# An antibody Fv against the strands and loops of HypC

The surface of HypC covered by this antibody consisted mainly of short strands and their connecting loops, with aromatic and aliphatic side chains lying among several acidic ones. The target was the hydrogenase expression/formation protein HypC from Alphaproteobacteria, and the binder was an Fv. All structures and binding effects described here were computed, and none was measured.

Target sequence: MCMGIPMKVREVGFGYAVCDDRGAERIIDTMLVGEVKQDDWLLVFIDAAREVIAEEDALKIRDALKAVQLAMIGDGNLDHLFADLTNVAPAQSDK

Starting Fv: VH: EVQLVESGGGLVQPGGSLRLSCAASGFTFLLAVLHWVRQAPGKGLEWVSAINIIFGSTYYADSVKGRFTISRDNSKNTLYLQMNSLRAEDTAVYYCARTPVYPDKADKYMDVWGQGTLVTVSS VL: DIQMTQSPSSLSASVGDRVTITCQASQDTGGPVNWYQQKPGKAPKLLIYDDDKLHTGVPSRFSGSGSGTDFTFTISSLQPEDIATYYCQQIYDSTVTFGQGTKVEIK

Folding the sequences together gives this model.
């Protein structure tokens, strides 16, 4: 399962945004979502924003991703796929 | 020193095609949004197109959509504008310009411009 | 699309005069306005970005202000080398819009 990563907009550029991704700054393509504002939350797949989401939803998604991450660490690591948690469902999980 | 140098301008008949180039130097090419801005003789500035060099995402003014294609070649640090179905109103000096991309801040201005290349569309 | 309307279209002033150029956006985008100088036969040059910030190397006699839909560019004491056309610019919704320009002349 690939999940979108919620990221908060720090600054808005031309067709991109500088976002906070869990303490690191990232440049995110905003072509598909159009104009964004500082402090918006974006649902990011790889390097592109697919949706502007409400903060409440962003925090729920972030907590869900953190819970999955903690569960995988606790179970030993089957998770070399972990670095690519986007909203695209992993083919392996649906077979 | 950051430089942008346009070339490829010239005289072309209406309905014709022309490709402009903009050679970039003195900065990390990937860390830019590059623009084409044109200026008809005696007139003001008109934005034409932009490309985010990292993502390849492209943007066009309505006046040129479907006729012009912006592109880049990252191996040559070069921006292009393919102009098709040219009209007399496309006659202008064409500038390339840079909006810098930084990892920790976002800018929305054009800090470096080329000298321009003249495109004349006339029968 | 955003339209940017500059006033005046041209002006003539004496050396040392205070010059004011206005730019009005057709709607409040919340986005920044930038100001460019273009001397005859030359490419434009950035002077002011983000409404009121001076670009590196630009003399302090140039300034910008404004918010909402109304923006102002000021030359506090006009110098002979300031003969140029000045453009405001706004970027919104991945579209760039320039004002039509204001030609500034001495006398």
């Amino acid at each position: 399962m690939c999940m979108g990563i919620p990221m908060k907009v720090r600054e808005v550029g031309f067709g991109y945004a500088v976002c906070d991704d869990r303490g690191a700054e990232r440049i995110i393509d905003t072509m598909l979502v159009g104009e964004v504002k500082q402090d918006d939350w974006l649902l990011v797949f790889i390097d592109a924003a697919r949706e502007v989401i409400a903060e409440e939803d962003a925090l729920k998604i972030r907590d869900a991703l953190k819970a999955v991450q903690l569960a995988m660490i606790g179970d030993g690591n089957l998770d070399h796929l972990f670095a690519d948690l986007t909203n695209v469902a992993p083919a392996q999980s649906d077979k | 020193e950051v430089q942008l140098v346009e070339s490829g301008g010239g005289l072309v008949q209406p309905g014709g095609s022309l490709r402009l180039s903009c050679a970039a130097s003195g900065f990390t090419f990937l860390l830019a949004v590059l623009h084409w801005v044109r200026q008809a003789p005696g007139k003001g500035l008109e934005w034409v197109s932009a490309i985010n060099i990292i993502f390849g995402s492209t943007y066009y003014a309505d006046s040129v959509k479907g006729r012009f294609t912006i592109s880049r070649d990252n191996s040559k640090n070069t921006l292009y504008l393919q102009m098709n179905s040219l009209r007399a109103e496309d006659t202008a000096v064409y500038y390339c310009a840079r909006t810098p991309v930084y990892p920790d801040k976002a800018d929305k201005y054009m800090d470096v411009w080329g000298q321009g290349t003249l495109v004349t569309v006339s029968s | 699309d955003i339209q940017m309307t500059q006033s005046p279209s041209s002006l003539s002033a004496s050396v040392g005069d205070r010059v004011t150029i206005t730019c009005q956006a057709s709607q409040d985008t919340g986005g920044p306005v930038n100001w460019y100088q273009q001397k005859p036969g030359k490419a434009p040059k950035l002077l002011i970005y983000d409404d009121d910030k001076l670009h590196t190397g630009v003399p302090s006699r140039f300034s910008g202000s404004g918010s909402g839909t109304d923006f102002t560019f000021t030359i506090s004491s006009l110098q002979p080398e300031d003969i140029a056309t000045y453009y405001c610019q706004q970027i919104y919704d991945s579209t760039v819009t320039f004002g039509q320009g204001t030609k500034v002349e001495i006398k």

Numbering runs sequentially along each chain rather than following an antibody scheme. Binder residues are labelled heavy or light, and unlabelled residues belong to the target. Each mutant was compared with its parent, the best design up to that point.

At the start, both chains surrounded Phe14. CDR-H2 covered Ile27 to Asp29 and Met31, CDR-H3 lay along Glu11 to Tyr16, and CDR-L3 met Glu35.

## The flanks of Phe14 and Tyr16

Heavy Val101 to Leu with light Ser94 to Leu was a large predicted loss for binding. Heavy Val101 had rested against Tyr16, while light Ser94 had only grazed Phe14, Gly15 and Glu35. The mutant could not be placed reliably on the target. Added bulk at either site may have been responsible, but there were no dependable contacts to judge from.

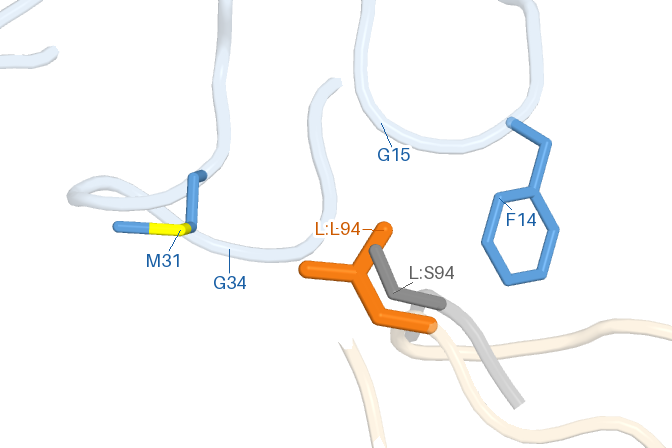
Light Ser94 to Leu near Phe14, Gly15, Met31 and Gly34, with the old side chain gray, the new one orange and target residues blue. Each close-up shows one of several predicted models, with close polar atoms joined by dashes; only those that persist from model to model count as bonds in the text.

The mutant carrying heavy Tyr59 to Trp and heavy Val101 to Ile was predicted to bind more weakly than the parent. The tryptophan kept the tyrosine's contacts with Phe14 and Met31 and added Gly15, and the isoleucine still met Tyr16. Nothing in these contacts explained the decline.

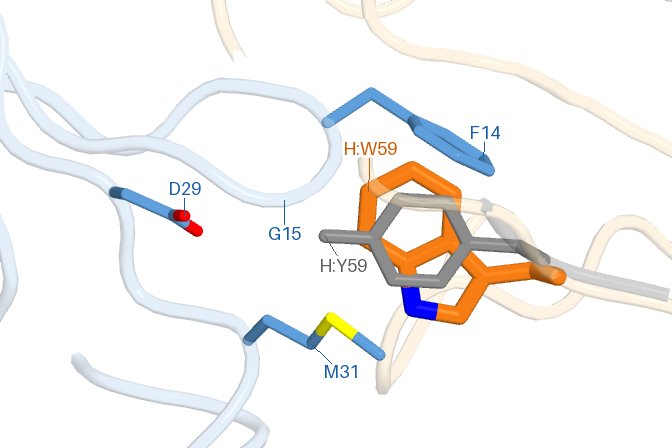
Heavy Tyr59 to Trp beside Phe14, Gly15, Asp29 and Met31.

The short version for heavy Phe55 to Trp with heavy Asp104 to Gly: likely much worse binding. Heavy Phe55 had lain across Ile27, Ile28, Asp29 and Asp47, and heavy Asp104 had sat near the like charge of Glu25. No trustworthy binding arrangement emerged for the mutant. The larger ring may have fitted poorly, or the glycine may have loosened CDR-H3.

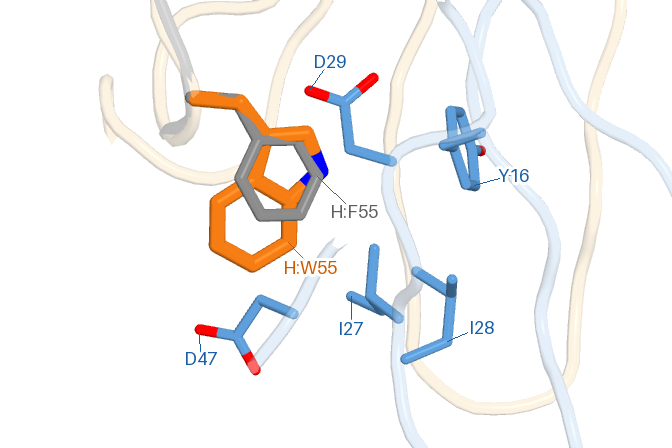
Heavy Phe55 to Trp near Tyr16, Ile27, Ile28, Asp29 and Asp47, with the mutant laid onto the parent's pose.

## CDR-L3 and the Glu35 loop

With light Tyr92 to Gly and light Asp93 to Gln installed, the Fv was predicted to be a superior binder, and it became the parent. The aspartate had made a backbone hydrogen bond to Glu35, but had also put two negative charges close together. The neutral glutamine lay against Val12 and Glu35, bonded backbone to backbone with Gly15, and hydrogen-bonded to the Val36 backbone.

The glycine gave up the tyrosine's contact with Glu35 and only brushed Gly13 and Phe14, while heavy His35 lost touch with Phe14. Trading repulsion for hydrogen bonds plausibly helped, although removing the tyrosine could also have let the loop settle.

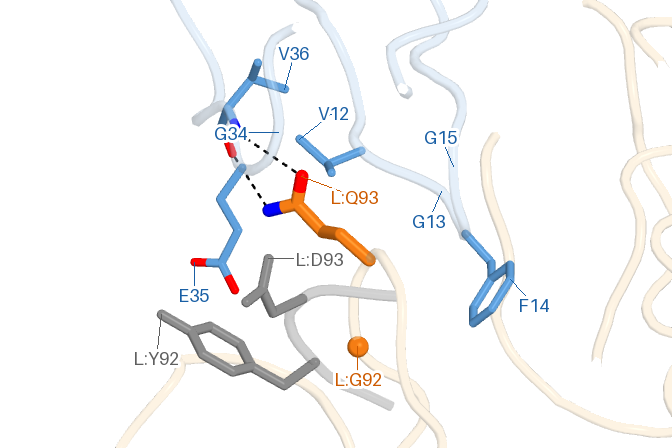
Light Asp93 to Gln and light Tyr92 to Gly near Val12 to Gly15 and Gly34 to Val36, with the old binder laid onto the new pose.

## The heavy loops over Ile27 and Glu25

Versus the parent, the mutant with heavy Tyr102 to Arg and heavy Asp104 to Tyr was probably a far weaker binder. The arginine, like the tyrosine before it, only skimmed Val18 and Ile27. The new tyrosine replaced the repulsion at Glu25 with packing, heavy Val101 reached Ile27, and heavy Lys108 bonded to the Val12 backbone. These apparently helpful changes left the outcome unexplained.

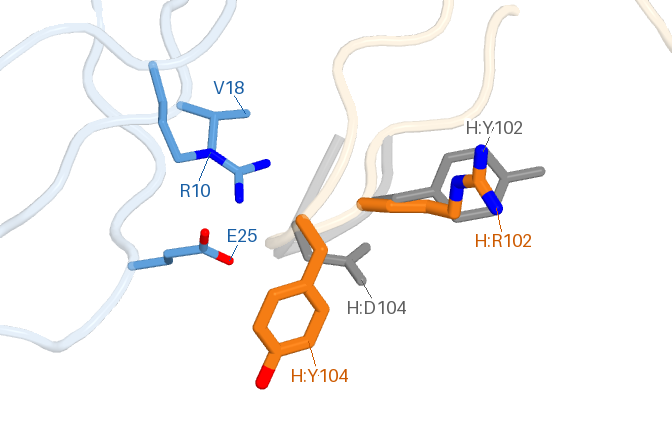
Heavy Asp104 to Tyr and heavy Tyr102 to Arg near Arg10, Val18 and Glu25.

Heavy Asn52 to Val with heavy Pro103 to Val favored binding in the prediction, and both were carried forward. The asparagine had hardly reached Tyr16, whereas its replacement nestled against Phe14 and Gly15. The other valine met Ile27, which the proline had only grazed along with Val18 and Glu25. The added nonpolar contact may have outweighed the loss of the hydrogen bond from heavy Ser57 to Asp29, though neither valine was tested alone.

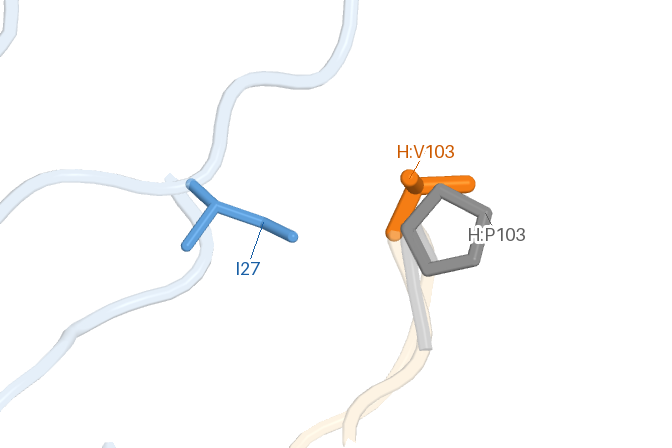
Heavy Pro103 to Val beside Ile27.

## Backbone contacts from Glu11 to Val36

Heavy Tyr102 to Phe with light Gln93 to Ser was a predicted loss for binding. The phenylalanine remained peripheral. The serine kept the Gly15 backbone bond and hydrogen-bonded to Glu35, as did light Ser94, while heavy Lys108 bonded to the Val12 backbone. However, the shorter side chain no longer reached Val12 or Val36, suggesting that the glutamine's span mattered more than extra bonds to Glu35.

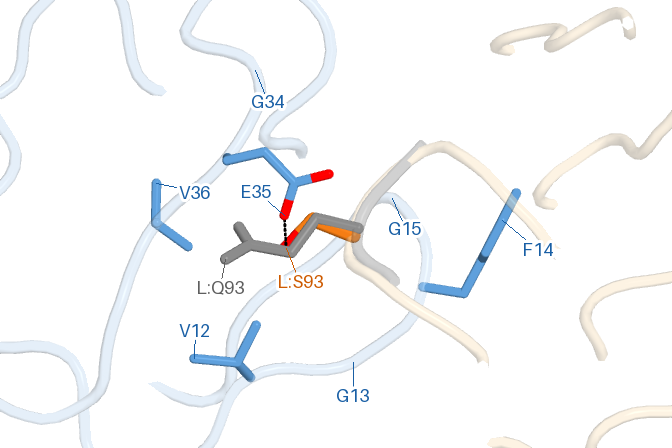
Light Gln93 to Ser near Val12 to Gly15 and Gly34 to Val36, with the old binder laid onto the new pose.

The mutant combining heavy Val33 to Ser, heavy Ala106 to Gly and light Gln93 to Arg was modelled as a much weaker binder than the parent. The serine lost the valine's packing with Phe14 and Tyr16. The glycine kept the backbone bond to Glu11 but shed the alanine's packing with Glu11, Val12 and Tyr16. The arginine retained the Gly15 bond and turned from Val12, Glu35 and Val36 toward the backbones of the target's Val33 and Gly34. Heavy His35 returned to Phe14, but the thinner packing overall was a plausible cause.

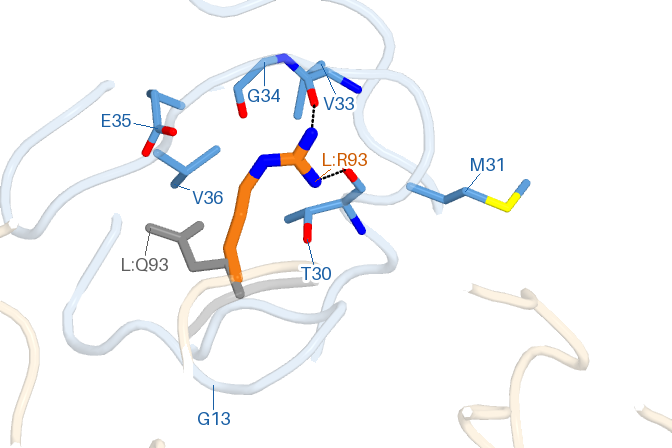
Light Gln93 to Arg near the target's Gly13, Met31 and Val33 to Val36.

The short version for heavy Tyr59 to Val with heavy Ala106 to Asn: likely worse binding. The valine held Phe14 and Met31 but lost Gly15. The asparagine lacked the alanine's backbone bond and only brushed Glu11 and Val12. Around Phe14, heavy Trp47 and heavy Val52 withdrew as heavy His35 moved in. New hydrogen bonds from heavy Ser57 to Asp29 and from the heavy Tyr102 backbone to Tyr16 apparently did not compensate.

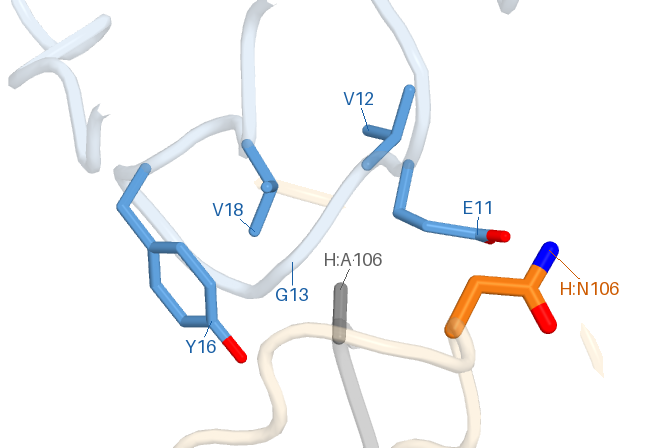
Heavy Ala106 to Asn near Glu11, Val12, Gly13, Tyr16 and Val18.

## The Ile27 strand and the edge of CDR-H3

With heavy Phe55 to Met and heavy Asp107 to Ser installed, the Fv was expected to be an inferior binder. The methionine still covered Ile27 to Asp29 but missed Asp47, and the serine touched Tyr16 as faintly as the aspartate had. A flexible chain may have suited this strand less well than a flat ring, though the serine could have contributed.

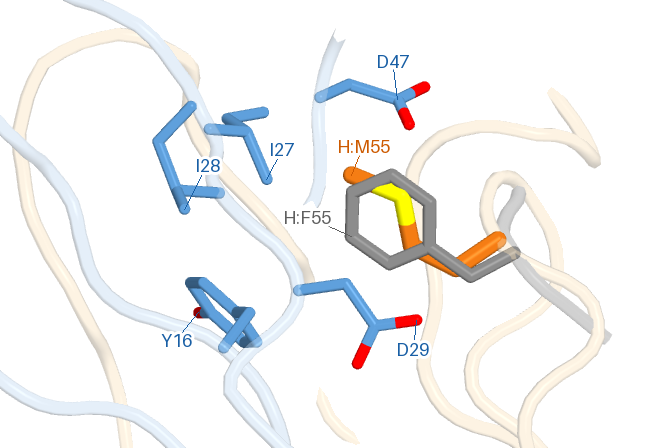
Heavy Phe55 to Met near Tyr16, Ile27, Ile28, Asp29 and Asp47.

Versus the parent, the mutant with heavy Leu31 to Glu, heavy Asp104 to Glu and heavy Asp107 to Ala was probably the stronger binder, and it became the new parent. Heavy position 31 had no lasting target contact in either form, and heavy position 107 still only skimmed Tyr16. Heavy Asp104 had by then drifted to marginal contact, and the longer glutamate brought a like charge close to Glu25. Heavy Ala106 also lost Tyr16. The contacts did not account for the gain.

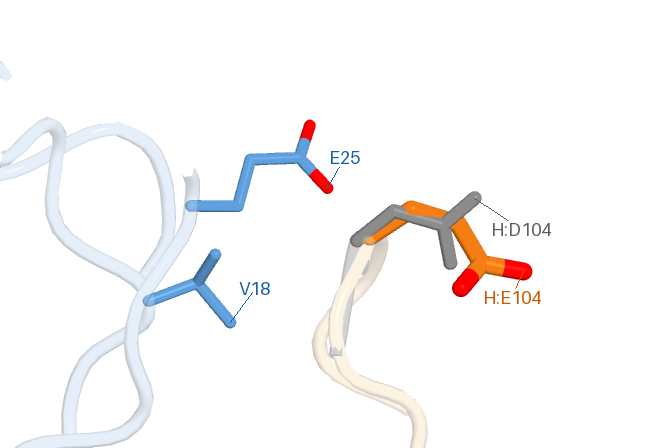
Heavy Asp104 to Glu near Val18 and Glu25.

Heavy Tyr102 to Asp with heavy Glu104 to Asn had a roughly neutral predicted influence on binding, so the parent stayed. The aspartate remained peripheral, and the asparagine removed the repulsion while only grazing Arg10, Glu11 and Glu25. Heavy Val33 and heavy Ala106 regained Tyr16, and heavy Val103 regained Ile27, but heavy Ala106 left Val12. The charge clash at this edge appeared to cost little.

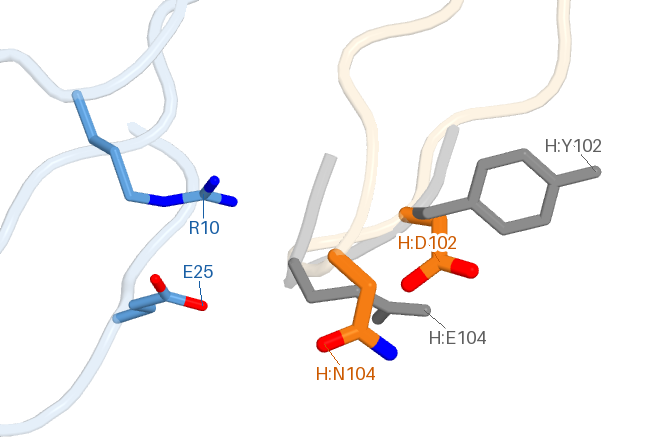
Heavy Glu104 to Asn and heavy Tyr102 to Asp near Arg10 and Glu25.

Heavy Val103 to Thr with light Ser94 to Gly was essentially binding-neutral in the model and was not kept. The valine had leaned on Glu25 in this parent, while the similarly shaped threonine only brushed Val18, Glu25 and Ile27. The glycine, like the serine, scarcely met Phe14. The valine's packing therefore seemed dispensable here.

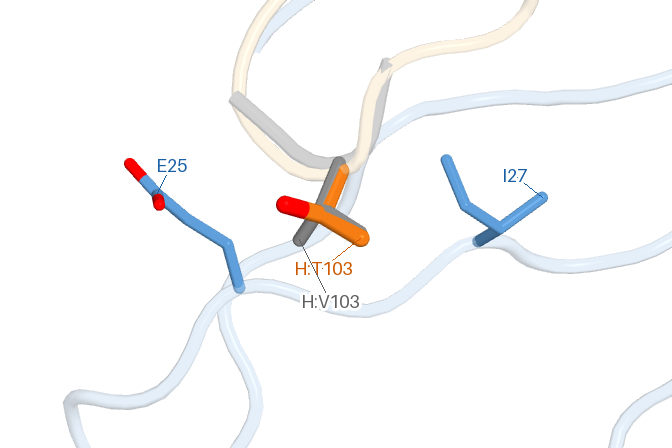
Heavy Val103 to Thr near Glu25 and Ile27.

## The Phe14 pocket and its surroundings

The mutant with heavy Val33 to Ile, heavy Val52 to Ser and light Ile91 to Leu was predicted to bind more weakly than the parent. The isoleucine and leucine both preserved contact with Phe14, but the serine let go of Phe14 and Gly15. Heavy Ala106 lost Val12 and heavy Lys108 lost Gly13. Contacts gained at Asp29, Ile27 and Arg10 apparently did not make up for the looser hold on the Phe14 loop.

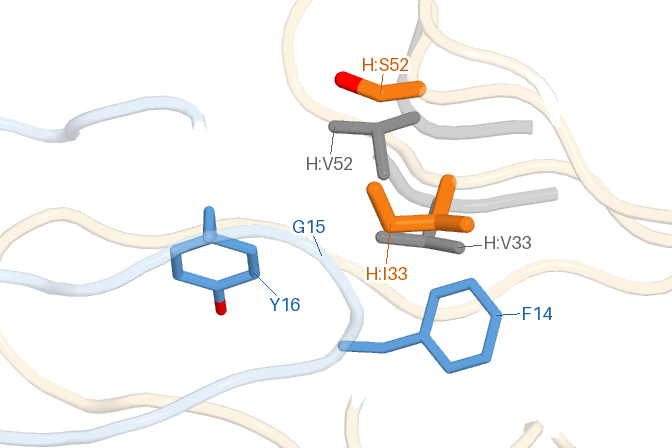
Heavy Val33 to Ile and heavy Val52 to Ser near Phe14, Gly15 and Tyr16.

The short version for heavy Phe55 to Ile with heavy Ala106 to Leu: likely much worse binding. The isoleucine touched Ile27 and Asp29 but lost Ile28. The leucine kept Val12 while losing both the packing and the backbone bond at Glu11. As with asparagine there, a side chain larger than alanine may have held the backbone away from the strand.

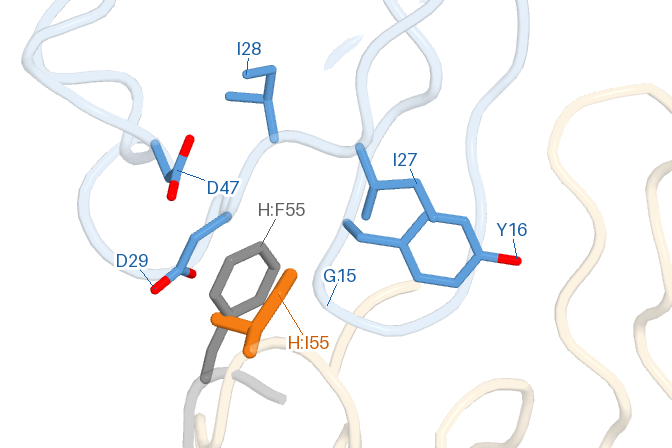
Heavy Phe55 to Ile near Tyr16, Ile27, Ile28, Asp29 and Asp47.

With heavy Val52 to Lys and light Ser94 to Thr installed, the Fv was predicted to be a far inferior binder. The lysine lay against Tyr16 instead of Phe14 and Gly15, and the threonine only grazed Phe14 and Glu35. A long, charged side chain probably suited the pocket wall poorly, although branching at light position 94 could also have hurt.

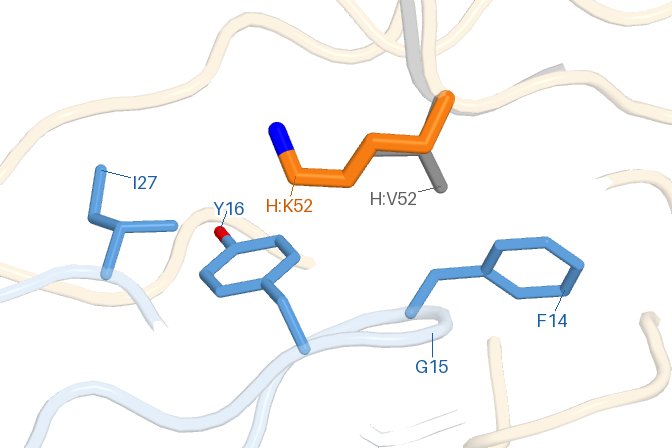
Heavy Val52 to Lys near Phe14, Gly15, Tyr16 and Ile27.

Versus the parent, the mutant with heavy Glu104 to Leu and light Ser94 to Asp was probably an equally good binder, and it was not adopted. The leucine replaced repulsion with packing at Glu25, the aspartate stayed at the fringe of Phe14, and heavy Ala106 recovered Tyr16. Once again, relieving the clash brought no evident benefit.

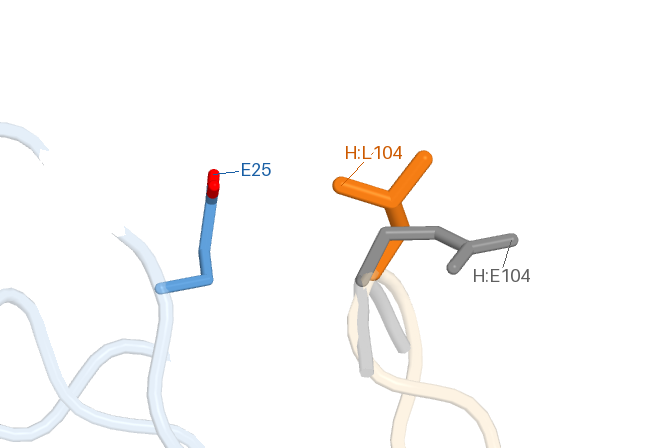
Heavy Glu104 to Leu beside Glu25.

## The whole interface

The best design carried heavy Leu31 to Glu, Asn52 to Val, Pro103 to Val, Asp104 to Glu and Asp107 to Ala, together with light Tyr92 to Gly and Asp93 to Gln. It was predicted to bind far better than the starting Fv, with a confidently modelled interface.

Final Fv: VH: EVQLVESGGGLVQPGGSLRLSCAASGFTFLEAVLHWVRQAPGKGLEWVSAIVIIFGSTYYADSVKGRFTISRDNSKNTLYLQMNSLRAEDTAVYYCARTPVYVEKAAKYMDVWGQGTLVTVSS VL: DIQMTQSPSSLSASVGDRVTITCQASQDTGGPVNWYQQKPGKAPKLLIYDDDKLHTGVPSRFSGSGSGTDFTFTISSLQPEDIATYYCQQIGQSTVTFGQGTKVEIK

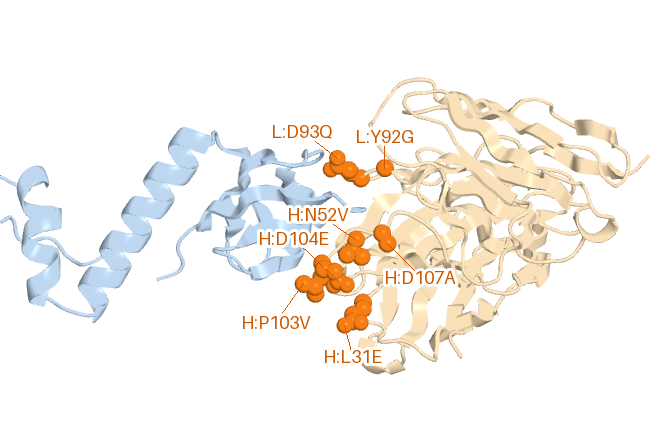
The final complex, with the target pale blue, the binder pale orange and side chains that differ from the start shown as orange spheres.

## What HypC asked of a binder

Every mutant changed several residues, so preferences at single positions remained inferences. The predictions favored a nonpolar pocket around Phe14, built from heavy Val33, Trp47, Ala50, Val52 and Tyr59 and light Ile91 and Val96. Heavy position 52 did best with a compact hydrophobic side chain, rather than a polar or charged one.

Around that pocket, they favored phenylalanine at heavy position 55 over Ile27 to Asp29, valine at heavy position 101 against Tyr16, and alanine at heavy position 106, small enough to bond to Glu11 while still packing. Light position 93 favored a neutral glutamine reaching Val12 and the Gly15 and Val36 backbones.

The predictions argued against resizing these side chains or heavy Tyr59, and against an acid at light position 93 beside Glu35. Heavy positions 102 to 104 and light position 94 tolerated several substitutions, but mutants with heavy Arg102 and Tyr104 together, or with leucine or threonine at light position 94, fared badly. Removing the like charge near Glu25 gave no predicted advantage in any mutant that tried it.